Antibody recognition of an acyl-CoA thioesterase

A tryptophan on a helix marks this site on an acyl-CoA thioesterase from Ignavibacteriales, with a second helix, several strands and a loop nearby. The binder is an antibody Fv. All structures and binding effects here come from computation, and none is measured.

Target: MSEQKFSRFRSEITVRPDDIDVNNHVHFTKYLDYVLAARYMQMREFYKMSMEEFWKRDLTWVVSDLKISFKRELRLEDVAVVETGVNSYNGAQCLVDFIIYKKDGMKVAAEGHFNYTMLSLKSGRPVRLPEDIIQMYSI

Starting Fv: VH: EVQLVESGGGVVQPGRSLRLSCAASGFSFDLLSQHWVRQAPGRGLEWVAVINLFGTETHYVDSVKGRFTISRDNSKNTLYLQMNSLRAEDTAVYFCASDITDFFVILKYWGQGTLVTVSS VL: DIQMTQSPSSLSASVGDRVTITCRASQSIGYFLNWYQQKPGKAPNLLIFAANMLLSGVPSRFSGSGSGTEFTLTISSLQPEDFAAYYCLQGAGGPSTFGQGTRLEIK

This is the structural model for those sequences.
């Protein structure tokens, strides 16, 4: 078994008024949006391989499944700190772990993982992760 | 080959209902958000509705809220639009379209459309 | 809702001309702006996404630029097959919205 190491990165996401229900709680469906926004920024900043670079290669990433555990509510006054890191990859899929913290005190608000599936823009079907991409994301 | 085929269009009286279907094949429909876009005769494009890949989140243009319901059946690779309380201004060609992104909207795959005519 | 204002609404041009179509957003949409071409009786075709990303297979005479609130589509040397309707679509947030379209006609 090959031992691959992957870095973990953190990004801040500001809670927006549109994310809040009538009780000043972030709707649970927005937590995934925060994770994906953070991952998008981390790809650009830390991996130097932005989503736009994948699109130039006729490739895109889409979420294929998700598990999330909610620990604490986020509110309008909160800043979310989203930590992500690659756990593993297999074929066309990349398993990504995440933790969402409340910045004040760094307490866990939510955690879990999701799979990104790489699709060809031409065929619309899953394609095997290119070796150069795997190497780029390894430590 | 990517294919999206709409069906269910026709001529109906105001106040009646229609259900549109969009059959998908040749791509990973179940991994993508799906949209309805319409075009009135001689007019421009109007976005109508979206449903995410899980079917848990939907959004509509204001003019159809409360009357139209978007749904999907991933086991059949099919998108639906239930259109109730139809009005003359709903007369249009209705397209289904697939979004290639998770949290932005880039509609890459399109059907050829089905005509809905609402007239008395 | 984010309003998209597209200009001009129609344009007459000759083969070989350079043409420019503009879309303006009522609020910043970053670079999340797409351009479509539509021929009569057909579905729209994506030309450019994310403001300036040319879709594979689209001729290089098409280009897009802009960010924030103002975007342009440019055709550098018009060909007979380019006479069509053109639409922008904002994909940044809320309900997505199209510009009203530009009909490009042969002079």
């Amino acid at each position: 078994m090959s031992e691959q190491k992957f870095s973990r990165f953190r990004s801040e996401i500001t809670v927006r008024p549109d994310d809040i229900d009538v009780n000043n709680h972030v709707h649970f469906t927005k937590y995934l949006d925060y994770v994906l926004a953070a991952r998008y920024m981390q790809m650009r900043e830390f991996y130097k391989m932005s989503m736009e670079e994948f699109w130039k290669r006729d490739l895109t990433w889409v979420v294929s499944d998700l598990k999330i555990s909610f620990k604490r509510e986020l509110r309008l006054e909160d800043v979310a700190v989203v930590e992500t890191g690659v756990n593993s990859y297999n074929g066309a899929q990349c398993l990504v772990d995440f933790i969402i913290y409340k910045k004040d005190g760094m307490k866990v608000a939510a955690e879990g993982h999701f799979n990104y599936t790489m699709l060809s823009l031409k065929s619309g079907r899953p394609v095997r992760l290119p070796e150069d991409i795997i190497q780029m994301y390894s430590i | 080959e990517v294919q999206l085929v709409e069906s269910g269009g026709g001529v109906v009286q105001p106040g009646r209902s229609l259900r549109l279907s969009c059959a998908a094949s040749g791509f990973s429909f179940d991994l993508l958000s799906q949209h309805w876009v319409r075009q009135a005769p001689g007019r421009g494009l109007e976005w109508v509705a979206v449903i995410n890949l899980f079917g848990t989140e939907t959004h509509y243009v204001d003019s159809v809220k409360g009357r139209f319901t978007i749904s999907r059946d991933n086991s059949k690779n099919t998108l639906y639009l239930q259109m109730n309380s139809l009005r003359a201004e709903d007369t249009a060609v209705y397209f289904c379209a697939s979004d290639i992104t998770d949290f932005f909207v880039i509609l890459k795959y399109w059907g050829q459309g089905t005509l809905v005519t609402v007239s008395s | 809702d984010i309003q998209m204002t597209q200009s001009p609404s129609s344009l007459s041009a000759s083969v070989g001309d350079r043409v420019t179509i503009t879309c303006r957003a009522s609020q910043s949409i970053g670079y999340f702006l797409n351009w479509y071409q539509q021929k009569p009786g057909k579905a729209p075709n994506l030309l450019i996404f994310a403001a300036n990303m040319l879709l594979s297979g689209v001729p290089s005479r098409f280009s897009g630029s802009g960010s924030g609130t103002e975007f342009t589509l440019t055709i550098s040397s018009l060909q007979p097959e380019d006479f069509a309707a053109y639409y922008c679509l904002q994909g940044a947030g809320g309900p997505s919205t199209f510009g009203q379209g530009t009909r490009l006609e042969i002079k």

Binder residues carry HC (heavy chain) or LC (light chain) and are numbered sequentially along each chain; unprefixed residues are the target's. Each mutant is built on and compared with the reference, the best design so far.

1. In the presence of L to W at HC position 31 and T to V at HC position 101, predicted binding is greatly diminished. In the reference, HC L31 lies against V62, S64 and T117, and HC T101 against W55. The mutant cannot be placed reliably, so crowding of the strands by tryptophan is only a conjecture. The starting design remains the reference.

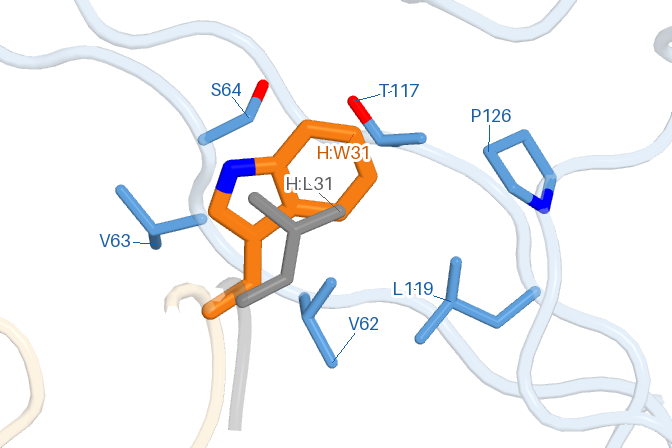
L to W at HC position 31 near target V62, S64 and T117, with the old side chain gray, the new one orange and target residues blue. Dashes in these pictures mark polar contacts in a single prediction; the text goes by what most predictions agree on, which may be fewer bonds.

2. F to L at HC position 104 and Y to P at LC position 31: computed binding holds roughly steady. HC F104 rests on Y40, whereas leucine only grazes Y40 and W55. LC Y31 hydrogen-bonds to Y40, R44 and E52, whereas proline merely brushes R44. Both aromatic rings seem dispensable, but the reference stays.

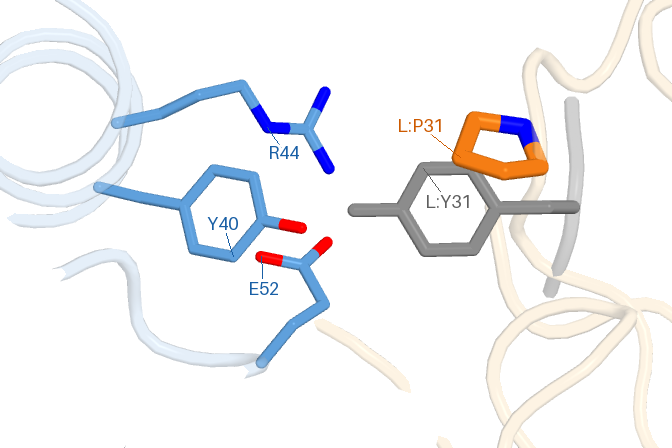
Y to P at LC position 31, with target Y40, R44 and E52.

3. With L to F at HC position 32 and F to W at HC position 103, the modelled hold on the target loosens sharply. HC L32 originally skims V62 and L119, while HC F103 sits against L36, A37 and Y40. Either larger side chain might overfill its space, but no trustworthy arrangement emerges to show this. Both are discarded.

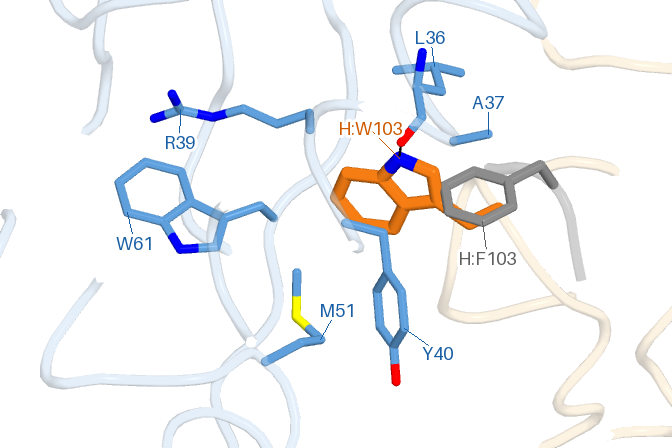
F to W at HC position 103, with target L36, A37 and Y40.

4. I to V at HC position 100 and G to D at LC position 30 bring a predicted gain in complex formation. Valine preserves the backbone hydrogen bond to T60 and the packing on L121; LC D30, like the glycine, finds no lasting partner. HC L32 settles onto V62, and LC Y31 loses its bond to E52. These shifts do not clearly explain the gain. This mutant becomes the reference.

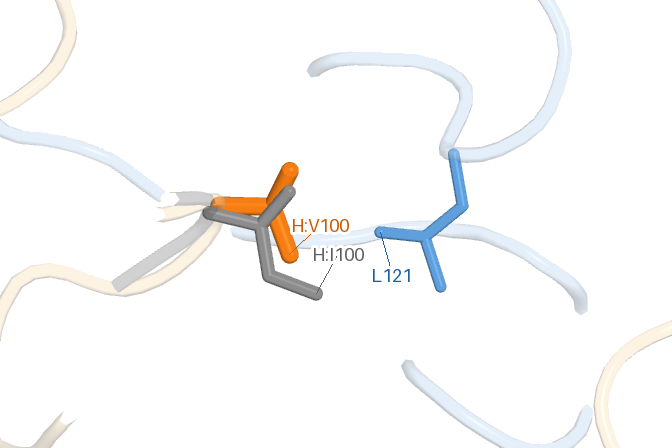
I to V at HC position 100, with target L121.

5. With S to D at HC position 28 and F to M at LC position 32, the binder is expected to bind far less tightly. HC S28 bonds to the backbone of G124 through both its main chain and its hydroxyl, and LC F32 lightly touches Y40. Aspartate cannot donate a side-chain hydrogen bond, which may matter, but the mutant's placement is too uncertain to tell. Neither replacement is kept.

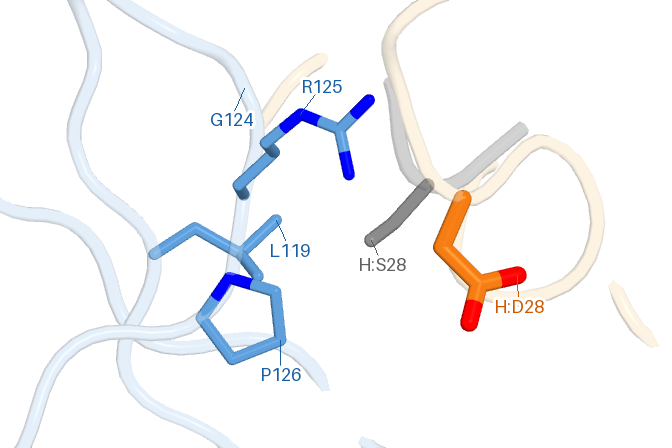
S to D at HC position 28, laid onto the earlier design's pose, with target G124, R125 and P126.

6. In the presence of F to G at HC position 54 and F to Q at HC position 103, predicted binding is diminished. Glycine gives up the ring's contact with target L32, and glutamine trades A37 and Y40 for L36. A salt bridge from HC E57 to K30 also disappears. Lost nonpolar surface is a plausible cause, and the reference stands.

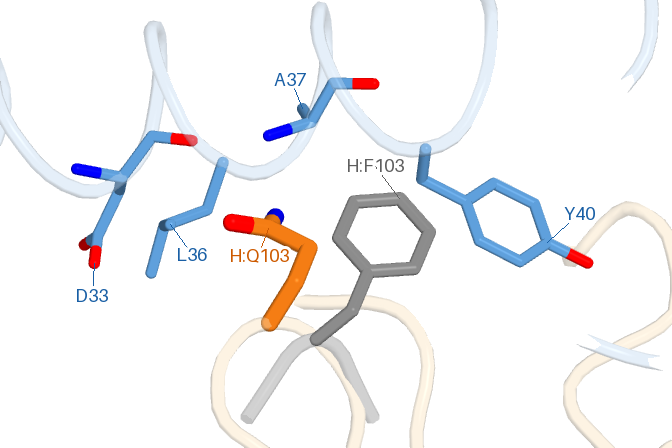
F to Q at HC position 103, with target L36, A37 and Y40.

7. T to S at HC position 56 and Y to F at HC position 109: computed binding changes little. Serine loses a marginal contact with T29. Phenylalanine still lies on G124 but lacks the tyrosine's hydrogen bonds to the backbone of L121 and G124. Those bonds appear to contribute little, as does the HC E57 salt bridge, lost again here. The reference is unchanged.

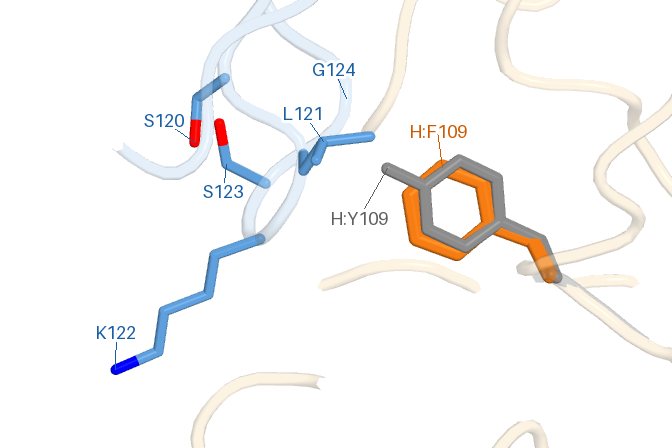
Y to F at HC position 109, with target L121 and G124.

8. With L to N at HC position 53, the modelled hold tightens. Leucine hardly reaches V63, whereas asparagine hydrogen-bonds to its backbone, and neighboring HC F54 comes to rest on S64. An amide suits a strand's exposed backbone, which probably outweighs the contacts lost by HC S28, HC L31 and HC E57. This mutant is the new reference.

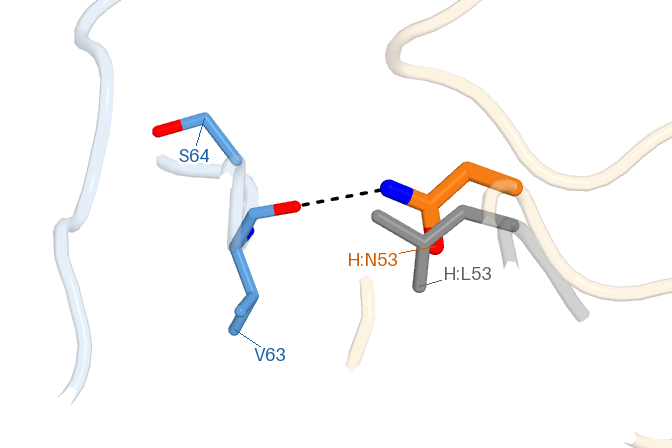
L to N at HC position 53, with target V63 and S64.

9. Y to I at LC position 31 and M to I at LC position 53 yield a predicted gain. LC I31 packs against E52 in place of the tyrosine's contacts with Y40 and R44. LC I53 covers W55 and K56, as methionine does, and adds E52. LC S56 also bonds to D58. Branched side chains may fit this helix more snugly, though their separate shares are unknown. Both are carried forward.

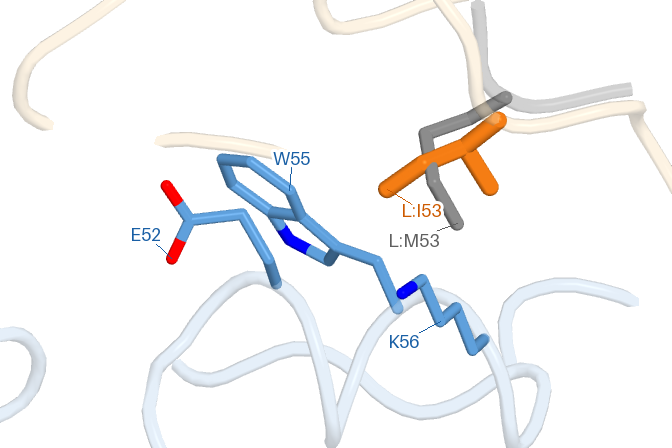
M to I at LC position 53, with target E52, W55 and K56.

10. With D to A at HC position 102 and F to G at HC position 104, the binder is expected to bind more tightly. Alanine stays on V62 and exchanges aspartate's bond to the V63 backbone for a main-chain bond with W61. Glycine relinquishes Y40 and W55, but the intervening HC F103 gains R39, M43 and M51. Smaller neighbors probably let this ring sink into a largely nonpolar pocket, and removing a charge may help. The mutant becomes the reference.

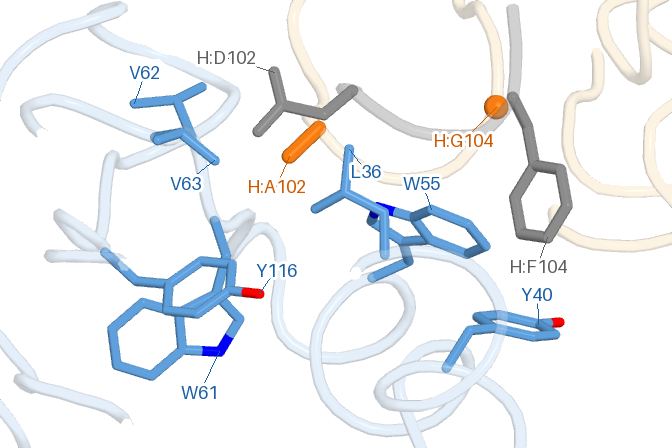
D to A at HC position 102 and F to G at HC position 104, with target Y40, W55, W61, V62 and V63.

11. In the presence of G to Y at HC position 26 and V to K at HC position 100, predicted binding is greatly diminished. Tyrosine, like glycine, only skirts S123 and R125. Lysine keeps L121 and bonds to the S120 backbone, but the main-chain bond to T60 is gone, and HC F103 leaves L36. A long, charged side chain may unseat CDR-H3, although tyrosine could share the blame. Both are dropped.

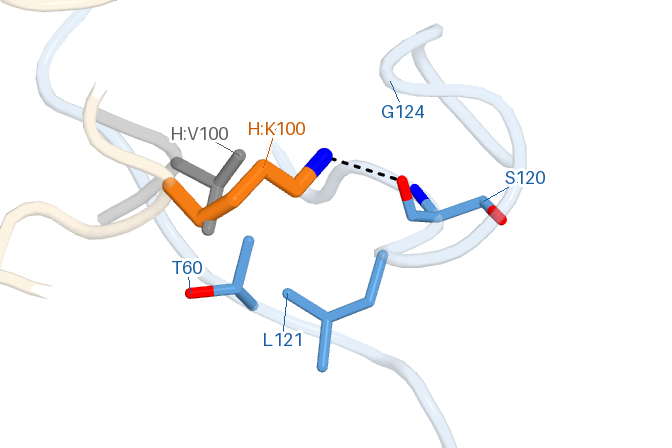
V to K at HC position 100, with target T60, S120 and L121.

12. A to W at HC position 102 and F to H at HC position 103: computed binding deteriorates. Tryptophan takes over the pocket of L36, R39, Y40, M43, M51 and Y116, while histidine lies against A37 and Y40. The main-chain bond to W61 is lost, as is the contact of HC T101 with W55. Filling the pocket from this position seems to disturb the loop's anchoring. The reference stays.

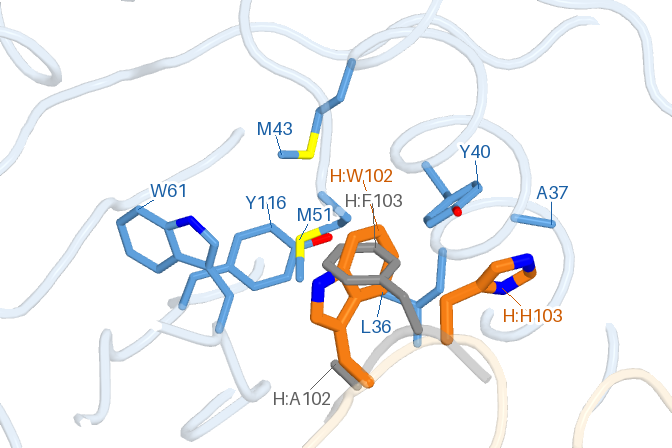
A to W at HC position 102 and F to H at HC position 103, with target L36, Y40, M43, M51 and W61.

13. With F to H at HC position 54 and K to G at HC position 108, the modelled hold loosens. HC F54 spans the strand from V63 to L66, whereas the more polar histidine just grazes S64. Glycine forfeits the lysine's packing and backbone-directed hydrogen bond at L121. Either loss could be responsible, and new CDR-H1 contacts do not compensate. Neither replacement is retained.

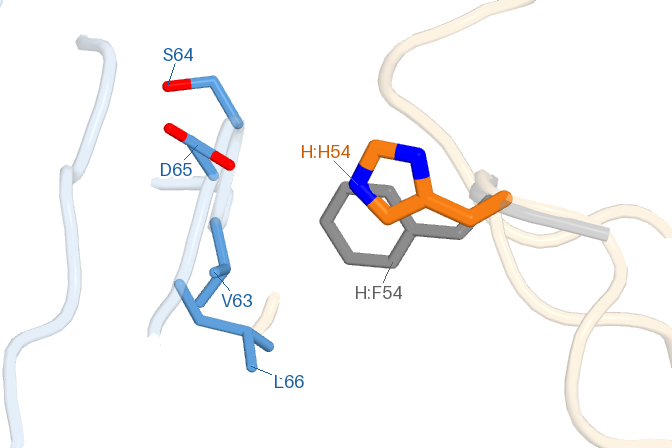
F to H at HC position 54, with target V63, S64, D65 and L66.

14. F to V at HC position 27 and F to Y at HC position 103 lead to a predicted loss. Valine maintains the contact with G124. Tyrosine keeps most of the pocket and hydrogen-bonds to Y116, but loses R39. Burying a hydroxyl may cost more than that bond repays, or valine may support CDR-H1 less well. The reference stands.

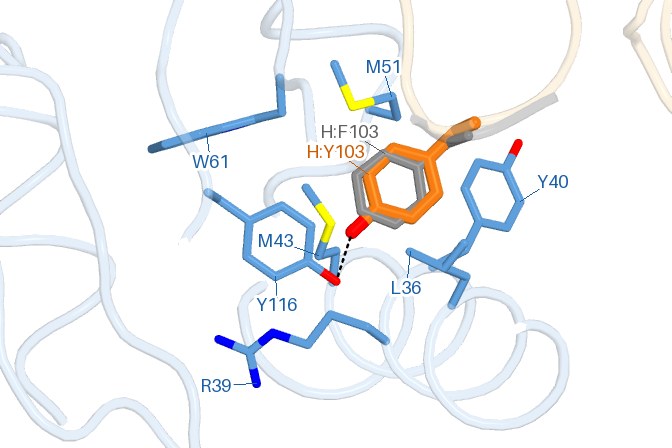
F to Y at HC position 103, with target R39, M43, M51 and Y116.

15. With D to S at LC position 30, the binder is expected to bind about as tightly. In this reference, LC D30 forms a salt bridge with R44; serine has no steady contact. The bridge seems worth little, perhaps because water competes for both charges. Aspartate is retained.

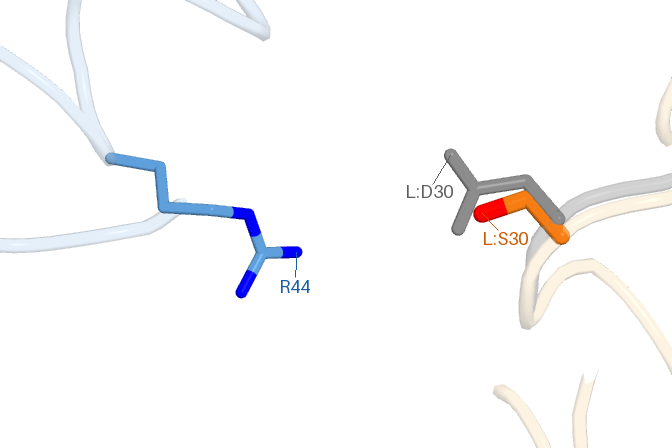
D to S at LC position 30, with target R44.

The best design is mutant 10, predicted to bind far better than the starting Fv. It carries the new residues HC N53, HC V100, HC A102, HC G104, LC D30, LC I31 and LC I53.

Final Fv: VH: EVQLVESGGGVVQPGRSLRLSCAASGFSFDLLSQHWVRQAPGRGLEWVAVINNFGTETHYVDSVKGRFTISRDNSKNTLYLQMNSLRAEDTAVYFCASDVTAFGVILKYWGQGTLVTVSS VL: DIQMTQSPSSLSASVGDRVTITCRASQSIDIFLNWYQQKPGKAPNLLIFAANILLSGVPSRFSGSGSGTEFTLTISSLQPEDFAAYYCLQGAGGPSTFGQGTRLEIK

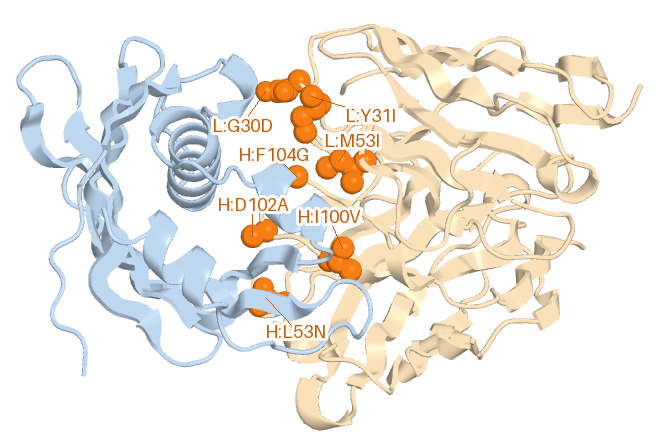
The final complex, with the target pale blue, the binder pale orange and side chains that differ from the start as orange spheres.

The predictions favor a CDR-H3 that places HC F103 in the pocket of L36, R39, Y40, M43, M51 and Y116, flanked by small residues, while the backbones of HC V100 and HC A102 bond to T60 and W61. Along the strand from V63 to L66, they favor the amide of HC N53, the only gain traced to a single replacement, beside the ring of HC F54. W55 is best met by mostly nonpolar residues: HC T101, HC I106, LC F49, LC A50 and LC I53, with LC I31 on nearby E52. HC S28, HC K108 and HC Y109 hold the loop from L121 to G124, although the tyrosine hydroxyl appears optional, as does the salt bridge to R44.

The predictions disfavor added bulk at HC positions 31, 32 and 102, charge at HC positions 28 and 100, smaller residues at HC positions 54 and 108, and W, Q, H or Y in place of HC F103. Each of these cautions comes from paired replacements, so none is established alone.